Researcher: The target is the probable DNA replication complex GINS protein PSF1 from Dictyostelium discoideum: MFTKTAIELIKELRGTDSIPHYNDTSIKATIDEMIALYEDLIKTITEHKEQKKEPFYLQHAITFHNSINRDKRCILAYLNERLNRIKEYRWSSGQSLLPDQLKERLSQNEIQFFSEYDKILTEYNSKVGLDLTIDPQPPKELYIEVRVIKELGEVVLNSGCTVNLNLNTTHFLKRSDITNLVKNGSLEHII

The starting binder is an antibody Fv, numbered sequentially along each chain: VH: QVQLVQSGAEVKKPGASVKVSCKAFGYTFTGYYMHWVRQAPGQGLEWVGLIYPNSGGTKYAQKFQGRVTMTRDTSISTAYMELSRLRSDDTAVYYCARSVDVYKNVGFYFDYWGQGTMVTVSS VL: DIQMTQSPSSVSASVGDRVTIACRASQSIGNYLNWYQQRPGKAPQLLIYKASSLESGVPSRFSGSGSGTDFTLTINSLQPEDFATYYCQQYYSYPWTFGGGTKLEIK

Backbone model:
Amino acid sequence: MFTKTAIELIKELRGTDSIPHYNDTSIKATIDEMIALYEDLIKTITEHKEQKKEPFYLQHAITFHNSINRDKRCILAYLNERLNRIKEYRWSSGQSLLPDQLKERLSQNEIQFFSEYDKILTEYNSKVGLDLTIDPQPPKELYIEVRVIKELGEVVLNSGCTVNLNLNTTHFLKRSDITNLVKNGSLEHII
Amino acid sequence: QVQLVQSGAEVKKPGASVKVSCKAFGYTFTGYYMHWVRQAPGQGLEWVGLIYPNSGGTKYAQKFQGRVTMTRDTSISTAYMELSRLRSDDTAVYYCARSVDVYKNVGFYFDYWGQGTMVTVSS
Amino acid sequence: DIQMTQSPSSVSASVGDRVTIACRASQSIGNYLNWYQQRPGKAPQLLIYKASSLESGVPSRFSGSGSGTDFTLTINSLQPEDFATYYCQQYYSYPWTFGGGTKLEIK
């Protein structure tokens, strides 16, 4: 039965709220299955062209093709969900440090991803003058960079925060707080 | 309703081995790391190591590497710690403890402990 | 190995007093620090995880602070049940290590 190992990867992940050990063995087995399925697909197509086999060859070819795609989707979903949980960890921990108990569960590429994600988040926090991980969830609202076109001075935003919007200064602000100011031309969205 | 029940006290001579058991109740045994922590009389706590019951994978403090073996039997939800070549300074209460893996809240801590097993090593 | 140093090793205090216990790590551990309470003859119980997060069911008179290498546990308005030994524990790096403990005694 095709794709069983790939489905078990997904089940492993859905069976826990944490980040389980990276399952290198099952990923390799799934890739090996995909390679074997691809070889069978090519053989099936080649034998049909040379021998005019019965219409059932198409059902076999479709089965191989669909199984390959399912294996691919399962691996990508597994890897992507793990990366999402690593990002969630960085937000909830508020730390650039990765403890050994978590680090031992990650692949080397995943450890590298955490390091690069941490750099990006640290640089972003520096630009906005906030530590966004004070709230332990990723922001759901888009922040945009704006230039002040009309002198507004000290402004109280809808969120209750006070900012100085001096002419020709640039700021990184929540879109929802400043939508009216962008609409009326007081702020210009920098692309 | 989570409970960890350990085997009874042991008295051993130097050079012998001891095997302490820890039976888990009230939770999915294979879903949590099991740790062993010891405490010599009148002293502080010392981490010995861990086992992950799902895989049987272990990690030992370097001090115990080569003398400690942690195993489990998932069919009876029981973890074991065996310490060999016992010395008098191995006299301690040995605790098993379950650790919680709360990656969303970044907490790794011992939420339930066994009652402890006194191991006395004397000539 | 990360060495955890607690001070003081013991404290005498009265019911209602405010007590502060210090814990120092030999290297930065971020906020990967727990505090445990151990009463005589019993296994330790978690008070605080992640340096400052109060465990469910723990009275609000307990608080933790610090990050990096220096941490404190503060008990406001001591109660009779608070006389016990307190341990910090780092979980950043294996082996997990405990402080030497601080015994809180009735004056």
């Amino acid at each position: 039965m095709f794709t069983k190992t790939a489905i078990e990867l997904i089940k492993e992940l859905r069976g826990t709220d944490s980040i389980p050990h990276y399952n290198d063995t099952s990923i390799k087995a799934t890739i090996d299955e995909m390679i074997a399925l691809y070889e069978d697909l090519i053989k099936t197509i080649t034998e049909h062209k040379e021998q005019k086999k019965e219409p059932f060859y198409l059902q076999h070819a479709i089965t191989f093709h669909n199984s390959i795609n399912r294996d691919k989707r399962c691996i990508l979903a597994y890897l992507n969900e793990r990366l999402n949980r690593i990002k969630e960890y960085r937000w909830s921990s508020g730390q650039s440090l990765l403890p050994d108990q978590l680090k031992e569960r990650l692949s080397q590429n995943e450890i590298q991803f955490f390091s690069e994600y941490d750099k990006i988040l640290t640089e972003y926090n520096s630009k906005v003058g906030l530590d966004l991980t004070i709230d332990p969830q990723p922001p759901k609202e888009l922040y945009i960079e704006v230039r002040v076109i009309k002198e507004l001075g000290e402004v109280v935003l809808n969120s209750g925060c006070t900012v100085n919007l001096n002419l020709n200064t640039t700021h990184f602000l929540k879109r929802s707080d400043i939508t009216n100011l962008v609409k009326n031309g007081s702020l210009e969205h920098i692309i | 309703q989570v409970q960890l029940v350990q085997s009874g006290a042991e008295v051993k001579k130097p050079g012998a081995s001891v095997k302490v058991s820890c039976k888990a109740f009230g939770y999915t045994f294979t879903g949590y790391y099991m740790h062993w922590v010891r405490q010599a009389p009148g002293q502080g706590l010392e981490w010995v190591g861990l086992i992950y019951p799902n895989s049987g994978g272990t990690k030992y403090a370097q001090k115990f590497q080569g003398r400690v073996t942690m195993t489990r039997d998932t069919s009876i939800s029981t973890a074991y710690m065996e310490l060999s070549r016992l010395r008098s300074d191995d006299t301690a209460v040995y605790y098993c403890a379950r650790s919680v893996d709360v990656y969303k809240n970044v907490g790794f801590y011992f939420d339930y402990w066994g009652q402890g097993t006194m191991v006395t090593v004397s000539s | 190995d990360i060495q955890m140093t607690q001070s003081p090793s013991s404290v005498s205090a009265s019911v209602g007093d405010r007590v502060t216990i210090a814990c120092r790590a030999s290297q930065s551990i971020g906020n990967y620090l727990n505090w445990y309470q151990q009463r005589p003859g019993k296994a330790p119980q978690l008070l605080i995880y992640k340096a400052s997060s109060l465990e469910s069911g723990v009275p609000s008179r307990f608080s933790g602070s610090g990050s990096g290498t220096d941490f404190t546990l503060t008990i406001n308005s001591l109660q009779p049940e608070d006389f016990a030994t307190y341990y910090c524990q780092q979980y950043y790096s294996y082996p997990w290590t405990f402080g030497g403990g601080t015994k809180l005694e009735i004056k």

Where do they meet?

Modeller: Every structure and binding verdict here comes from a computed prediction, not a measurement. The target site combines helical residues, including Tyr89, Ser92, Asp100, Gln101, Glu104 and Arg105, with loops around Asp17 and Leu97. The heavy chain reaches the Asp17 loop, the light chain covers the Leu97 loop, and both touch the helices.

Researcher: Does heavy-chain Ser99→Glu weaken or strengthen binding?

Modeller: It greatly weakens predicted binding. Ser99, in CDR-H3, only grazes target Gln101, and the mutant has no reliable pose. A negative charge may be unwelcome near the target's acidic Asp100 and Glu104, but that is an inference. Serine stays.

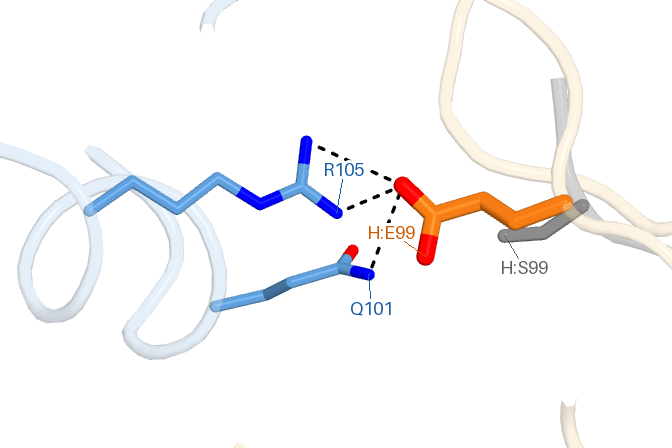
Heavy-chain Ser99→Glu, with the old binder laid onto the new pose, the old side chain gray, the new one orange, and target Gln101 and Arg105 blue. Dashes in these pictures mark polar contacts in a single prediction; the text follows the consensus of the predictions, so the two can differ.

Researcher: Is the mutant with light-chain Tyr92→Trp and Ser93→Asp a better binder than the start?

Modeller: No, it is predicted to be far poorer. In CDR-L3, Tyr92 rests against target Leu97, Leu98 and Pro99 and shares a backbone hydrogen bond with target Asp100, to which Ser93 also bonds. The mutant cannot be placed with confidence. Aspartate might repel Asp100, or tryptophan might be too bulky; their effects cannot be separated, and neither is kept.

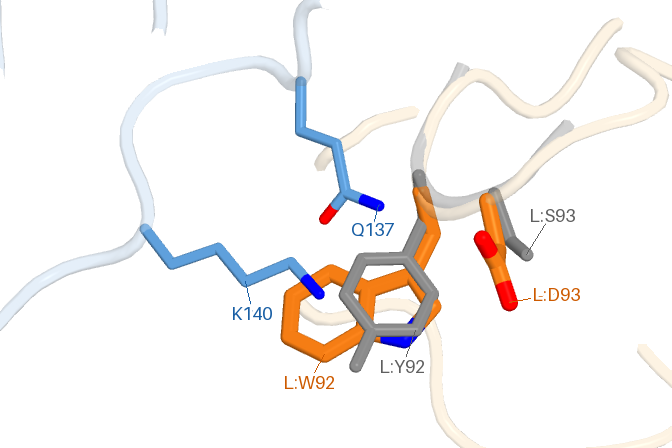
Light-chain Tyr92→Trp and Ser93→Asp with target Gln137 and Lys140, the old binder overlaid on the new pose.

Researcher: Would heavy-chain Tyr33→Ile with light-chain Ser93→Asp help or hurt?

Modeller: It would hurt badly, by the prediction. Heavy-chain Tyr33, in CDR-H1, lies against target Gln101 and hydrogen-bonds to target Glu104. Isoleucine has no hydroxyl for that bond, while aspartate again replaces a partner of target Asp100 with a like charge. No dependable pose emerges to show which matters, and both are dropped.

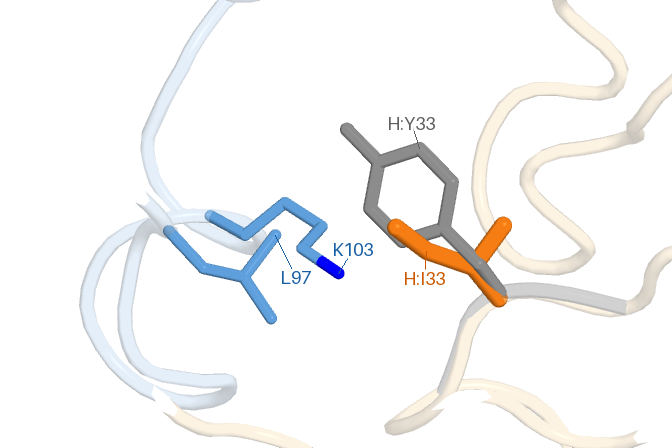
Heavy-chain Tyr33→Ile with target Leu97 and Lys103, the old binder overlaid on the new pose.

Researcher: With light-chain Gly30→Thr, does the binder become less sticky?

Modeller: Yes, much less sticky in the prediction. Gly30, in CDR-L1, just brushes target Gln95 and Leu97. Threonine branches close to the backbone and might disturb the loop, but the mutant's placement is uncertain and the contacts do not explain the loss. Glycine stays.

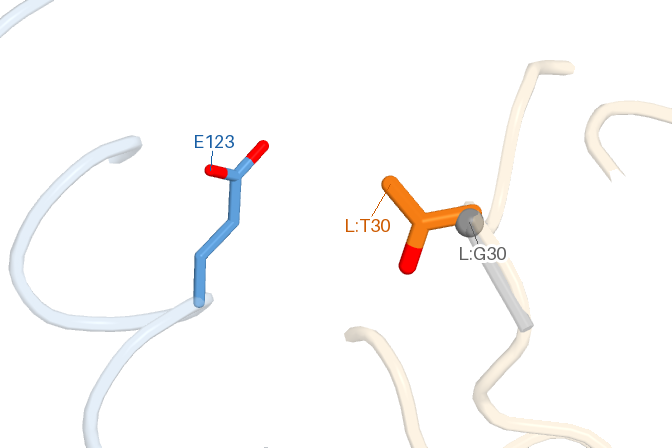
Light-chain Gly30→Thr with target Glu123, the old binder overlaid on the new pose.

Researcher: Does heavy-chain Asp101→Tyr with light-chain Ser93→Asp weaken or strengthen binding?

Modeller: The pair sharply weakens modelled binding, so the start remains the best design so far. Heavy-chain Asp101, in CDR-H3, hydrogen-bonds to target Ser18 and forms a salt bridge with target Arg105, which neutral tyrosine cannot replace. The new pose is unreliable. All three mutants with light-chain Asp93 fare badly, making it suspect, although it never appears alone.

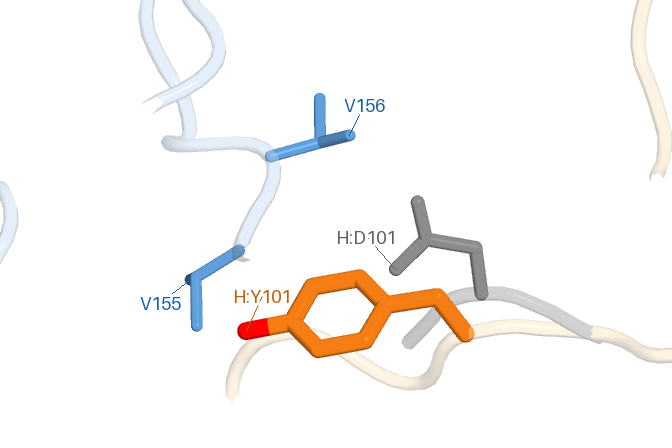
Heavy-chain Asp101→Tyr with target Val155 and Val156, the old binder overlaid on the new pose.

Researcher: Is the heavy-chain Ser99→Gln mutant a better binder than the start?

Modeller: Yes, it is predicted to bind better and becomes the best design so far. Where serine hardly reaches target Gln101, glutamine hydrogen-bonds to it. Light-chain Tyr94 also gains a bond to that residue, and light-chain Lys50 one to the backbone of target Ser92. Since the similarly sized glutamate fares so poorly, the position seems to want reach with a neutral amide, which can both donate and accept hydrogen bonds.

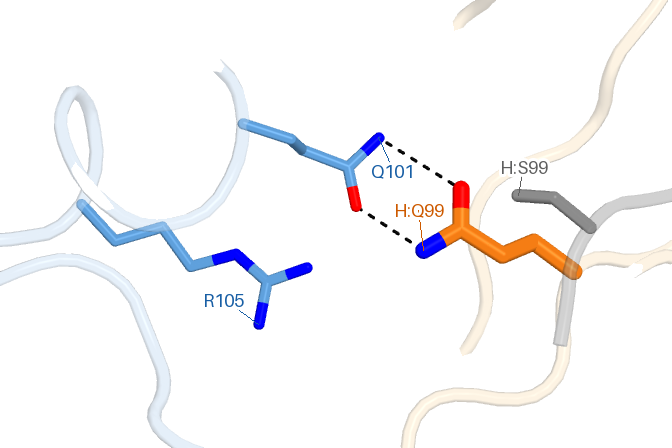
Heavy-chain Ser99→Gln with target Gln101 and Arg105.

Researcher: Would adding heavy-chain Val102→Asn help or hurt?

Modeller: Neither, really: predicted binding is about the same. Neither residue holds a lasting target contact from this CDR-H3 position. Heavy-chain Tyr103 gains a bond to the backbone of target Arg85, and light-chain Asn31 trades packing for hydrogen bonding at target Gln95, without net benefit. Valine stays.

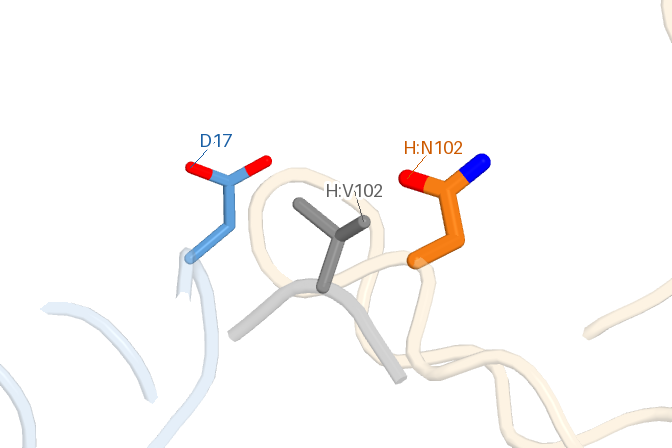
Heavy-chain Val102→Asn with target Asp17.

Researcher: Does light-chain Tyr32→Val make the binder less sticky?

Modeller: No, it is expected to be about equally sticky. Tyr32, in CDR-L1, touches target Tyr89, Ser93, Gln95, Leu97 and Pro99, hydrogen-bonding to Tyr89 and the Leu97 backbone. Valine keeps only the Pro99 contact. New packing by heavy-chain Lys104 on target Ser92 and heavy-chain Asn105 on target Ser18 may compensate. Tyrosine stays, but a well-connected residue is not necessarily indispensable.

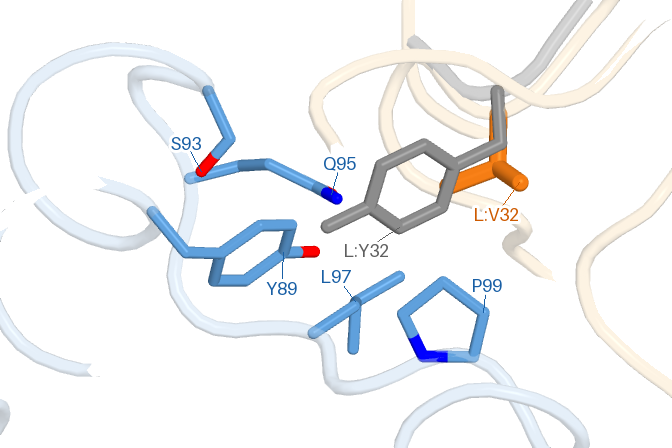
Light-chain Tyr32→Val with target Tyr89, Ser93, Gln95, Leu97 and Pro99.

Researcher: Does heavy-chain Val102→Ala weaken or strengthen binding?

Modeller: Neither; computed binding holds steady. Alanine, like valine, finds no consistent partner. Its neighbours shift: heavy-chain Asn105 gains contacts with target Ser18 and Ile19, while heavy-chain Tyr103 loses its packing against target Asp17 and bonds to target Gln137. These changes may cancel out, and alanine is not kept.

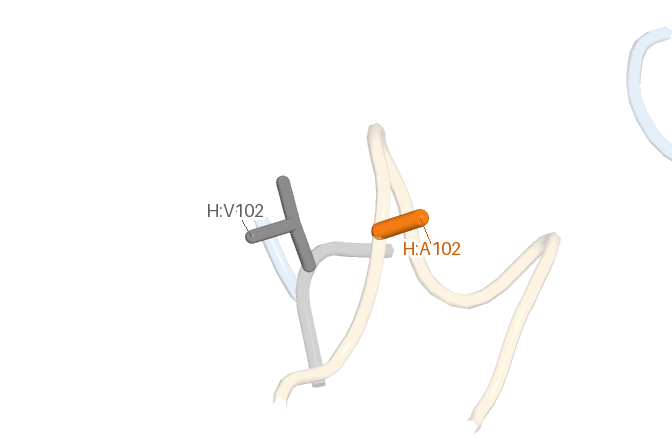
Heavy-chain Val102→Ala, the old binder overlaid on the new pose, with no target residue near enough to draw.

Researcher: Is the heavy-chain Val102→Ser mutant a better binder than the best design so far?

Modeller: Yes, it is the better binder in the prediction, and Ser102 is carried forward with Gln99. Serine hydrogen-bonds to the backbone of target Asp17, although heavy-chain Asp101 loses its packing against target Ser18. Alanine is small and asparagine polar, yet neither helps, so the benefit plausibly lies in a hydroxyl at a suitable distance.

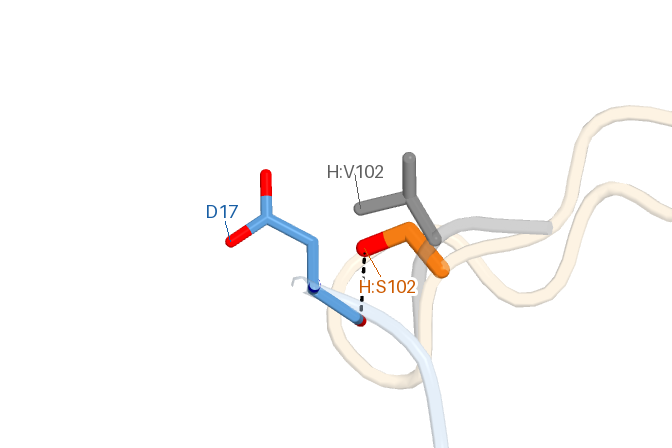
Heavy-chain Val102→Ser with target Asp17.

Researcher: Would heavy-chain Ser102→Tyr and Val106→Thr together help or hurt?

Modeller: They hurt predicted binding, and neither is kept. Tyrosine gives up the bond to target Asp17, instead lying against target Ser18 and Tyr89 and bonding to Ser92. Val106, also in CDR-H3, nestles against target Tyr89, Ser92 and Ser93, contacts that the more polar threonine does not hold. The salt bridge from heavy-chain Lys59 to target Glu104 also disappears. These losses apparently outweigh the gains, but either substitution could be responsible.

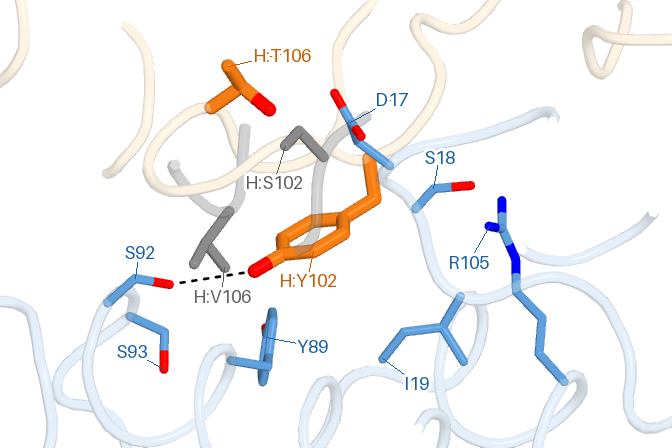
Heavy-chain Ser102→Tyr and Val106→Thr with target Asp17, Ser18, Ile19, Tyr89, Ser92, Ser93 and Arg105.

Researcher: With heavy-chain Leu50→Trp and Val106→Ala, does the binder become less sticky?

Modeller: No, it is predicted to be stickier, and both join the best design so far. In CDR-H2, Leu50 skims target Gln101, and tryptophan only lightly touches that residue and Glu104. Alanine retains valine's contacts with target Tyr89, Ser92 and Ser93, so a methyl group seems sufficient. Heavy-chain Tyr33 gains packing and a hydrogen bond with target Arg105, while heavy-chain Phe108 leaves target Gln101. The interface may settle more favorably, though neither substitution can be credited alone.

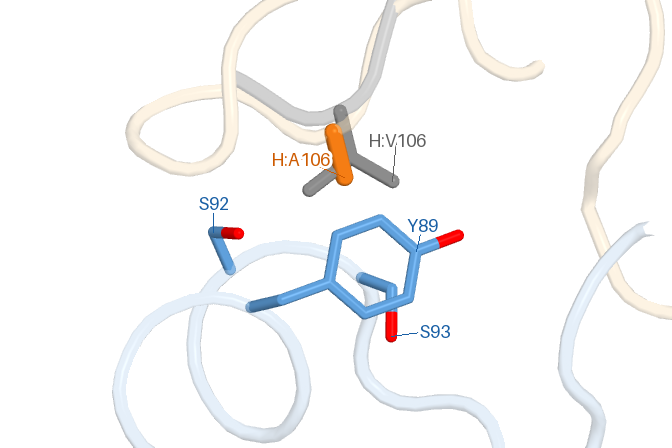
Heavy-chain Val106→Ala with target Tyr89, Ser92 and Ser93.

Researcher: Does heavy-chain Trp50→Leu with light-chain Tyr94→Gln weaken or strengthen binding?

Modeller: It weakens predicted binding greatly, and both are dropped. Tyr94, in CDR-L3, lies across target Asp100, Gln101 and Glu104, bonding to Glu104 and, through its backbone, to Asp100. The mutant sits differently, with heavy-chain Leu50 against target Ile134 and light-chain Gln94 bonded to target Asp131. Earlier designs hold the original site with Leu50, which points toward the lost tyrosine without proving it responsible.

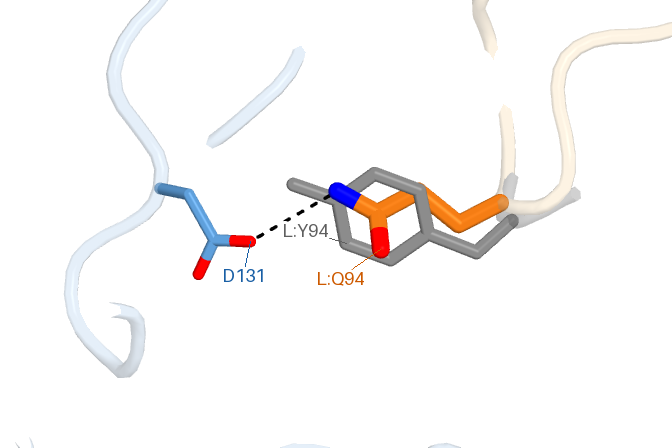
Light-chain Tyr94→Gln with target Asp131, the old binder overlaid on the new pose.

Researcher: Is the mutant with light-chain Gly30→Tyr and Trp96→Gln a better binder than the best design so far?

Modeller: No, they are predicted to be on par, so neither substitution is kept. Tyr30 settles against target Gln95 and Leu97, which glycine scarcely reaches, while Gln96 in CDR-L3 largely gives up tryptophan's contact with target Gln101. Light-chain Tyr32 also loses its hold on target Tyr89. Gains may offset losses, and the tolerated tyrosine suggests that size alone does not explain threonine's result at position 30.

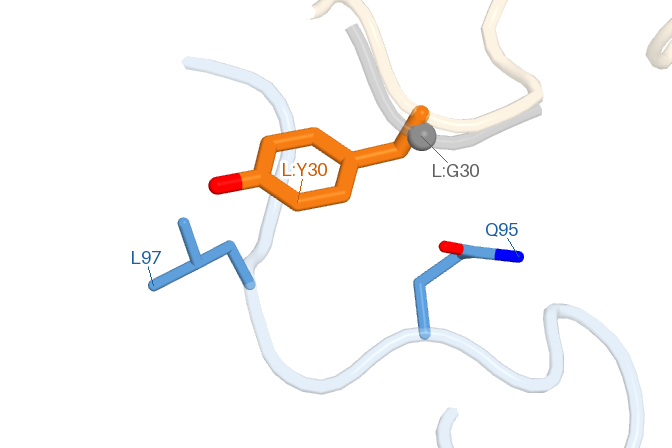
Light-chain Gly30→Tyr with target Gln95 and Leu97.

Researcher: Which design is best overall?

Modeller: The one with heavy-chain Leu50→Trp, Ser99→Gln, Val102→Ser and Val106→Ala and an unchanged light chain. It is predicted to bind far better than the start, with a confidently modelled interface: VH: QVQLVQSGAEVKKPGASVKVSCKAFGYTFTGYYMHWVRQAPGQGLEWVGWIYPNSGGTKYAQKFQGRVTMTRDTSISTAYMELSRLRSDDTAVYYCARQVDSYKNAGFYFDYWGQGTMVTVSS VL: DIQMTQSPSSVSASVGDRVTIACRASQSIGNYLNWYQQRPGKAPQLLIYKASSLESGVPSRFSGSGSGTDFTLTINSLQPEDFATYYCQQYYSYPWTFGGGTKLEIK

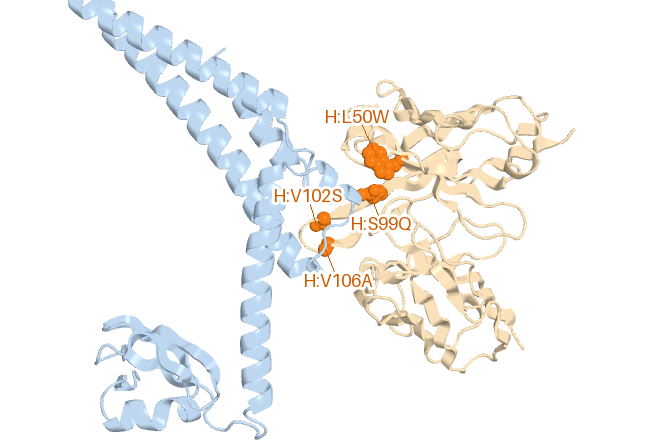
The whole final complex, target pale blue and binder pale orange, with side chains that differ from the start as orange spheres.

Researcher: What does this target want from a binder?

Modeller: On the heavy chain, the predictions favor a neutral amide at 99 for target Gln101 and a small hydroxyl at 102, although serine's bond to target Asp17 is not evident in the final complex. They favor Trp50 and Ala106 as a pair. Heavy-chain Asp101 and Lys59 supply opposite charges for target Arg105 and Glu104, while heavy-chain Tyr33 and Tyr103 combine aromatic packing with hydrogen bonds.

On the light chain, they favor keeping aromatic Tyr92 and Tyr94 around a neutral Ser93, along the target stretch from Leu97 to Glu104. Light-chain Tyr32 appears more replaceable.

They disfavor glutamate at heavy-chain 99 and threonine at light-chain 30. Less certainly, because the evidence comes from paired substitutions, they disfavor aspartate at light-chain 93, heavy-chain Tyr102 with Thr106, and the loss of heavy-chain Tyr33 or Asp101 or of light-chain Tyr92 or Tyr94.